Interviewer: A lysine on a helix of our target, the sulfurtransferase subunit TusC from Motilimonas, sits amid several of the starting antibody's side chains.

The target sequence: MKLAILNTQAPHGNANARESLDAVLALSAFTEQLTVLFSGDGVYQLQPNQQPQAIMQRHIEPMFKLLDLYDVESVFVSLEDCQQRHLDPTQLAIPVTALSASDFNQVLQQQQYLIKF

The starting antibody Fv: VH: DVQLQESGPSLVKPSQTLSLTCSVTGDDISDDLWSWIRKFPGNRLEYMGFVYGPGAPKYNPSLKSRISITRDTSKNQYYLDLNSVTTEDTATYYCANDSLDYWGQGTLVTVSA VL: DIVLTQSPATLSVTPGNSVSLSCRASQSVYVQLHWYQQKSHESPRLLIKYASSLESGIPSRFSGSGSGTDFTLSINSVETEDFGMYFCQQGVTSLDTFGGGTKLEIK

The two are predicted to dock like this:
């Protein structure tokens, strides 16, 4: 069963990152074909800890370790949305694969279920 | 504001279990990742593993059969158990948060007959 | 496994001089390379995150550079409180790894 979690909102407090992470943890028990994606303002969740309060940046680091803990290998970011926001995908806080708009849409089209955050 | 403090015995005999406690103040351990690291004589650091509050721990493969990291959220504490110790397990043991920017003061554990 | 190799193992310096410490990774760690200082009888102290981001409260004489596999910690005009051990740490894998350390000592 192919499931995707799509993160679209900026890191505004801890709620969005926690809800997406809780979904990853819950869904990893039901499928090995879990894909995590970042688009729109969601790409800001991947920024390194440069300026923000320590509490907000802590949540990106736990997410990365938990993705590895549950063997979530398919972690993608929209290249176009990074470029529009002046973000370099090679300088993000966690290793992700940057996808073109067409490849990003193709990954979404392959999913049986999509949960958007 | 986060503070971590290790506690436990300073001397353990070979073949016994080394058991340490990390007490955390200024943060709730139930939703985060919490780590154990050790420093050997000669200044080599080894990341031992972590526990995630709701989920399973992950361990350094070199320790996997001997290590257990658990937690008690009601006491805001997490624990290290290292079974079947040898003199090679003599080290200073640290607890630390996920990002490794908050560390306990460390506790030296000597394994000696 | 990602191996971090720090060089030199020991660096002797007269206070007031500048130094550079090297950390090389066996494969790319992107910018996920962090630097720690540890003085005798103290816990490690985070100096630099993400290769070049100086932690709050760390003196500006410390700086970091590099990406991929080659990283440098620089200390401009070493002060007596800077002597001790320096470790690099990679954050690409969930089980962190540390370099073997560089000891900075008085010449």

Designer: That is Lys65. HC and LC mark the antibody's heavy and light chains, each numbered sequentially. Every structure and outcome here is a computational estimate, not a measurement.

Interviewer: Take HC tyrosine 52 to arginine with LC tyrosine 50 to aspartate. HC Tyr52 rests on target Leu25 and Leu66; LC Tyr50 touches Pro48 and Ala93 and hydrogen-bonds to Glu61. Better or worse than the starting baseline?

Designer: Worse; predicted binding drops. No reliable pose emerges, but charges probably suit neither the leucines nor, in aspartate's case, Glu61.

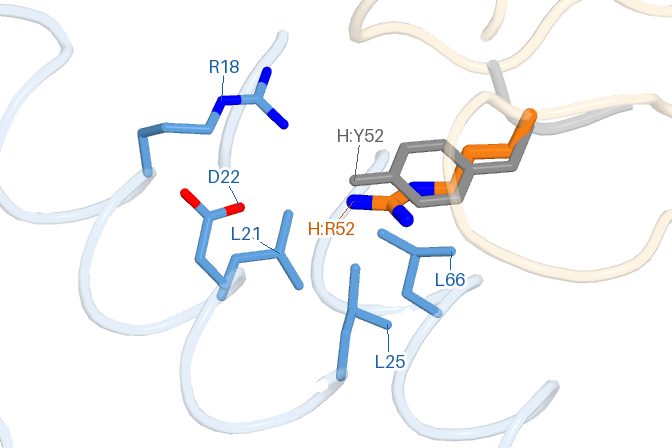
HC tyrosine 52 to arginine, overlaid on the earlier pose near target Leu25 and Leu66, with the old side chain gray, the new orange and target residues blue. These views use one predicted model apiece and draw its polar contacts as dashes; the text follows the consensus of the predictions, so the two can differ.

Interviewer: What about HC tyrosine 52 to serine, at those leucines, with LC tyrosine 30 to arginine, where the ring meets target Pro95?

Designer: The pair preserves predicted binding. With the pose uncertain, I can't explain why losing both rings is tolerated.

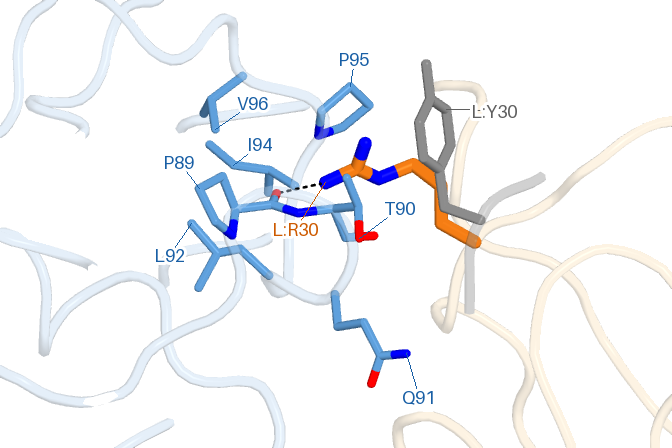
LC tyrosine 30 to arginine, near target Ile94 and Pro95.

Interviewer: HC Ser99 grazes target Glu61. Would serine 99 to alanine help?

Designer: No, modelled engagement seems unaffected. The pose is unresolved, but the hydroxyl appears dispensable.

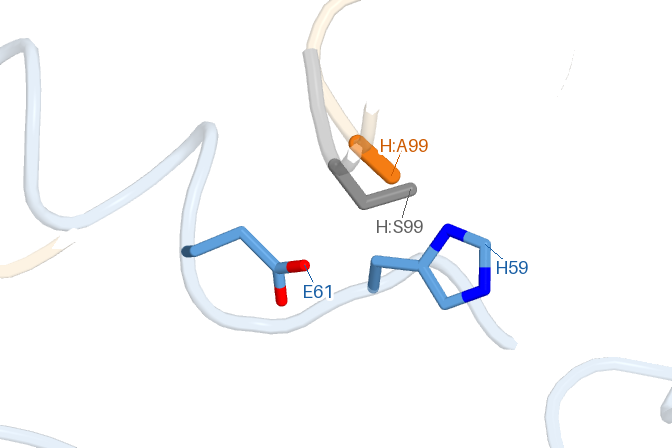
HC serine 99 to alanine, near target His59 and Glu61.

Interviewer: Consider LC serine 53 to histidine and LC threonine 93 to methionine. Neither original residue holds a steady contact. Would binding suffer?

Designer: Yes, it is predicted to suffer. There is no dependable pose, and the old contacts offer no explanation.

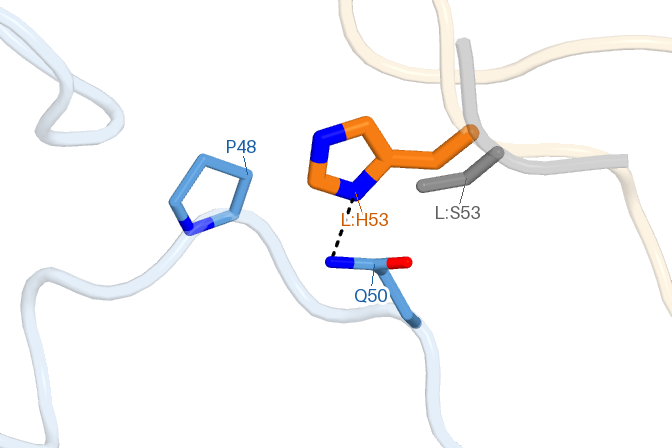
LC serine 53 to histidine, near target Pro48 and Gln50.

Interviewer: Could HC tyrosine 52 to tryptophan, with HC tyrosine 102 to glycine, boost binding? The first lies on the leucines; the second brushes target Arg58.

Designer: No, computed binding stays level. Tryptophan might cover the same greasy patch, though its placement is uncertain.

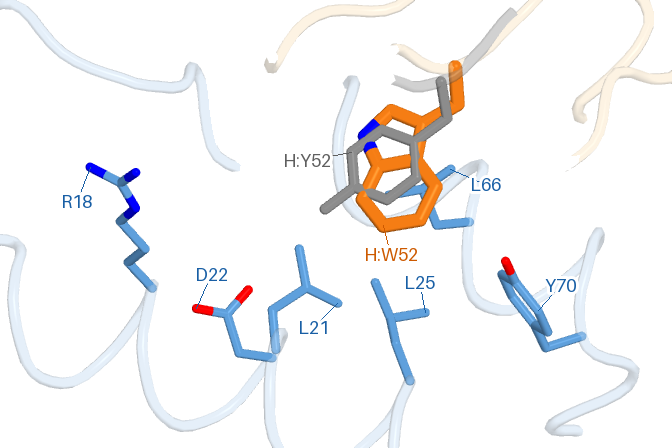
HC tyrosine 52 to tryptophan, near target Leu21, Leu25 and Leu66.

Interviewer: HC Asp31 just reaches target Arg18. Does aspartate 31 to glutamine, with HC tyrosine 52 to isoleucine at the leucines, weaken the interaction?

Designer: Yes, in the prediction, which gives no trustworthy pose. Serine and tryptophan at 52 appear in neutral pairs, so I can't simply blame losing tyrosine.

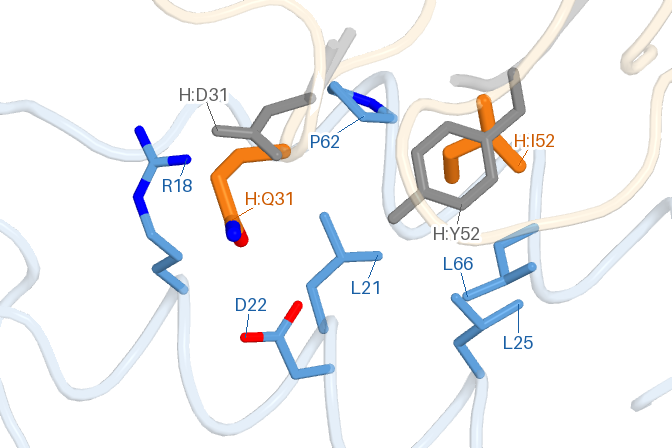
HC tyrosine 52 to isoleucine and aspartate 31 to glutamine, near target Arg18, Leu25 and Leu66.

Interviewer: HC Asp98 lies near target Glu61, touches Pro62 and hydrogen-bonds to Lys65 through its backbone. Is aspartate 98 to serine better or worse?

Designer: Better; predicted binding improves, making this the baseline. Ser98 sits against Lys65, and HC Tyr52 gains Leu21, though HC Tyr47 loses its hydrogen bond to Lys65. Removing a negative charge beside Glu61 probably relieves repulsion.

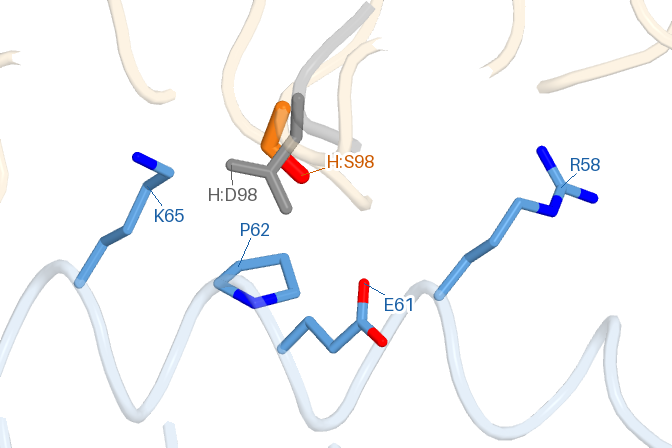
HC aspartate 98 to serine, near target Glu61, Pro62 and Lys65.

Interviewer: How do LC tyrosine 50 to serine and LC serine 94 to lysine affect binding? Tyr50 contacts target Pro48, Ala93 and Glu61; Ser94 hydrogen-bonds to Asp68.

Designer: They lower it sharply in the model, leaving no clear pose. Either the missing ring or a long, positive side chain near Lys65 could be responsible.

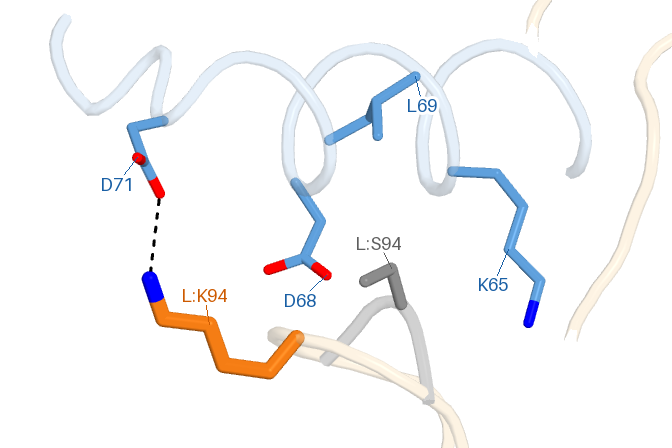
LC serine 94 to lysine, near target Lys65 and Asp68.

Interviewer: Would you expect HC serine 98 to tyrosine to help, where serine touches target Lys65?

Designer: No, it should hinder engagement badly. The prediction settles on no pose, but I infer there is too little room for a ring.

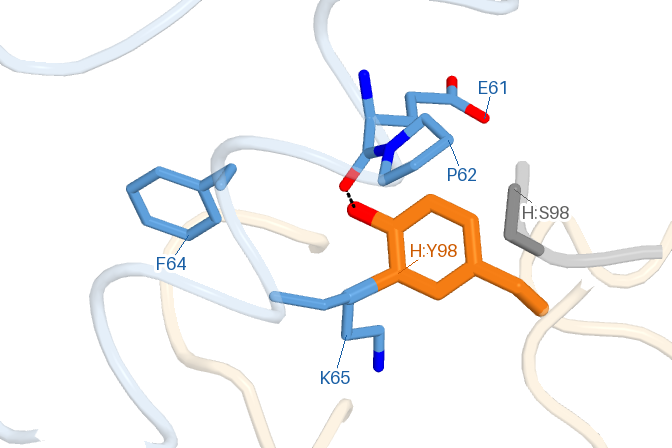
HC serine 98 to tyrosine, near target Glu61, Pro62 and Lys65.

Interviewer: On this baseline, HC Ser99 still skims target Glu61. Would binding suffer with serine 99 to alanine?

Designer: No, it is expected to hold steady. Alanine nestles against Glu61, apparently to little effect, so serine stays.

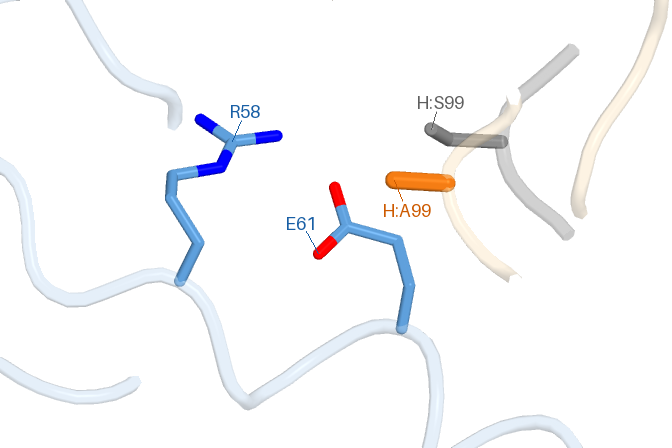
HC serine 99 to alanine, near target Arg58 and Glu61.

Interviewer: Could HC serine 30 to threonine with LC glutamine 32 to arginine boost binding? Ser30 brushes target Arg18; Gln32 touches Ala93 and hydrogen-bonds to its backbone.

Designer: Yes, the prediction improves, and both join the baseline. Arg32 keeps those contacts and extends over Ile94 and Pro95, while Thr30 has no stable partner. HC Tyr47 regains Lys65, and HC Tyr52 loses Leu21. Arginine's reach plausibly helps, but it isn't tested alone.

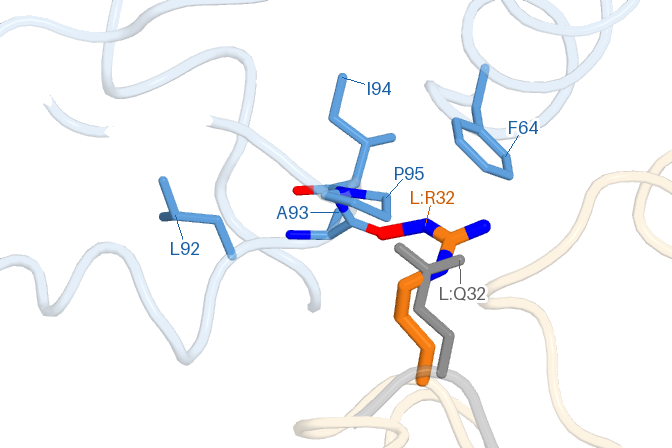
LC glutamine 32 to arginine, near target Ala93, Ile94 and Pro95.

Interviewer: LC Val92 grazes target Phe64 and Pro95, and LC Asp96 forms a salt bridge with Lys65. Does valine 92 to alanine with aspartate 96 to tryptophan weaken the interaction?

Designer: Yes, the modelled interaction weakens greatly, with no convincing pose. Replacing Lys65's charge partner with a bulky ring is my suspicion, though the smaller alanine may contribute.

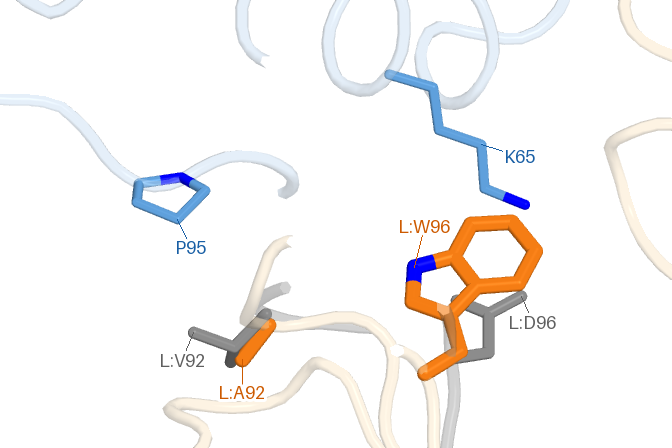
LC aspartate 96 to tryptophan and valine 92 to alanine, overlaid on the earlier pose near target Lys65 and Pro95.

Interviewer: Would you order LC serine 53 to glutamate with LC serine 94 to lysine? Here Ser53 hydrogen-bonds to target Asn49; Ser94 touches Lys65 and hydrogen-bonds to Asp68.

Designer: No, predicted binding drops. Glu53 merely touches Asn49, and Lys94 holds Asp68 only by a backbone hydrogen bond, forming no salt bridge. LC Arg32 gains one with Glu61, but the lost serine hydrogen bonds may matter more.

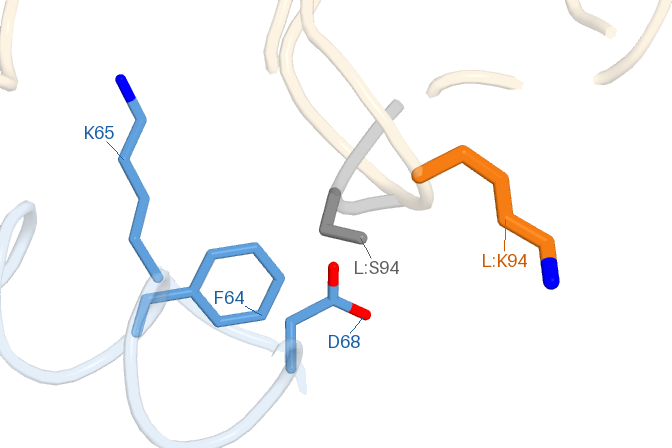
LC serine 94 to lysine, near target Phe64, Lys65 and Asp68.

Interviewer: What do HC lysine 58 to phenylalanine and LC valine 92 to isoleucine do? Lys58 forms a salt bridge with target Asp68 and touches Leu69; Val92 just reaches Phe64 and Pro95.

Designer: They raise computed binding substantially and enter the baseline. Phe58 lies on Leu69, and Ile92 on Pro95. The pose shifts, bringing HC Thr30 onto Arg18, HC Tyr52 onto Leu21 and HC Ala56 onto Leu25. HC Tyr47 loses Lys65, LC Val31 loses Gln91, and LC Arg32 packs less on Ala93. Better hydrophobic fit seems to outweigh the salt bridge, though neither edit earns sole credit.

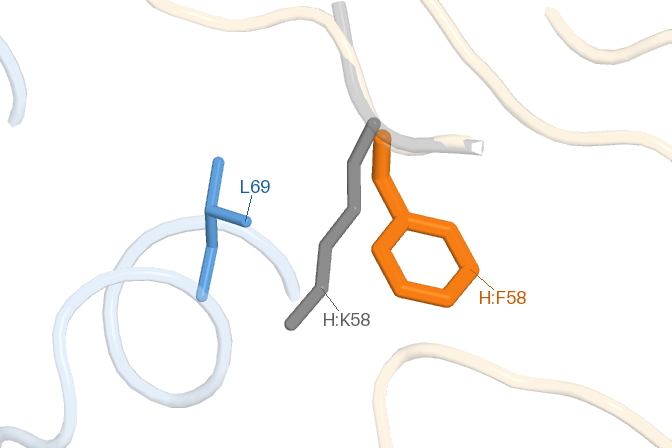
HC lysine 58 to phenylalanine beside target Leu69, with the old binder overlaid on the new pose.

Interviewer: Would LC tyrosine 50 to aspartate with LC serine 53 to asparagine help? Tyr50 covers target Pro48, Ala93 and Glu61, hydrogen-bonding to the glutamate; Ser53 skims Pro48 and Asn49.

Designer: No, the model says engagement falls steeply. Asp50 keeps only Pro48, while Asn53 bonds to Pro48's backbone and touches Asn49. LC Arg32 recovers its Ala93 packing, but HC Ala56 loses Leu25 and LC Tyr30 loses Thr90. Every variant replacing Tyr50 fares worse, suggesting that its ring and hydroxyl matter, although each carries another edit.

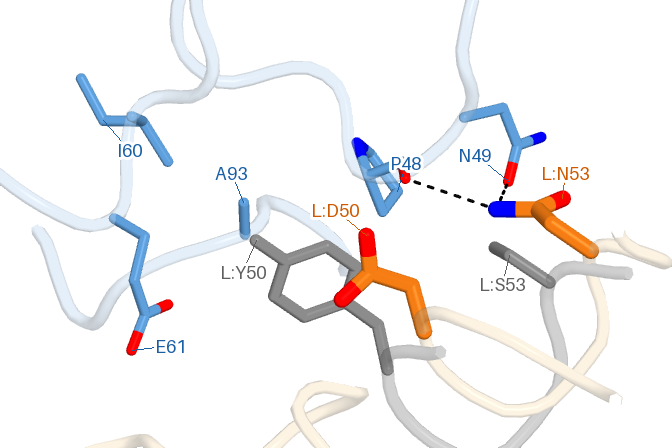
LC tyrosine 50 to aspartate and serine 53 to asparagine, near target Pro48, Asn49, Glu61 and Ala93.

Interviewer: Which design comes out best overall?

Designer: The one with HC Thr30, Phe58 and Ser98 and LC Arg32 and Ile92. It is predicted to bind far better than the start, with a confidently modelled interface.

Its sequence: VH: DVQLQESGPSLVKPSQTLSLTCSVTGDDITDDLWSWIRKFPGNRLEYMGFVYGPGAPFYNPSLKSRISITRDTSKNQYYLDLNSVTTEDTATYYCANSSLDYWGQGTLVTVSA VL: DIVLTQSPATLSVTPGNSVSLSCRASQSVYVRLHWYQQKSHESPRLLIKYASSLESGIPSRFSGSGSGTDFTLSINSVETEDFGMYFCQQGITSLDTFGGGTKLEIK

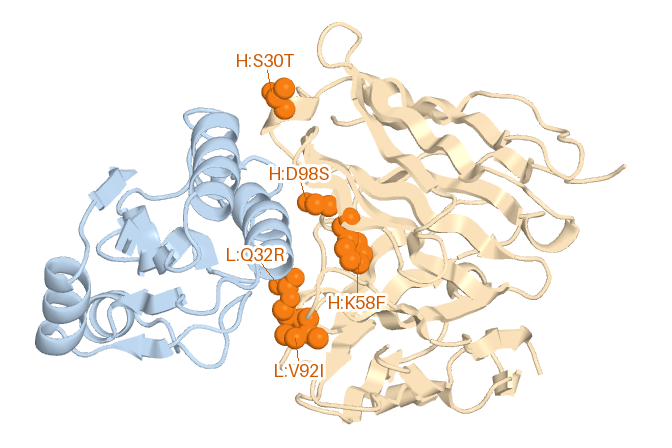
The final complex, target pale blue and binder pale orange, with side chains that differ from the start as orange spheres.

Interviewer: What does this target want from a binder?

Designer: The predictions favor polar partners for its charges: LC Asp96 for Lys65, LC Ser94 for Asp68, HC Asp27 for Arg58, and LC Tyr50 and Arg32 for Glu61. Around these they favor hydrophobic cover, with HC Phe58 on Leu69, and LC Ile92 and Tyr30 on Pro95. HC Tyr52 covers Leu21, Leu25 and Leu66, though both it and LC Tyr30 are replaceable in some pairs. HC position 98 does best small and uncharged. The predictions disfavor acid or bulk there and, on paired evidence, replacing LC Tyr50 or Asp96, or putting lysine at LC position 94.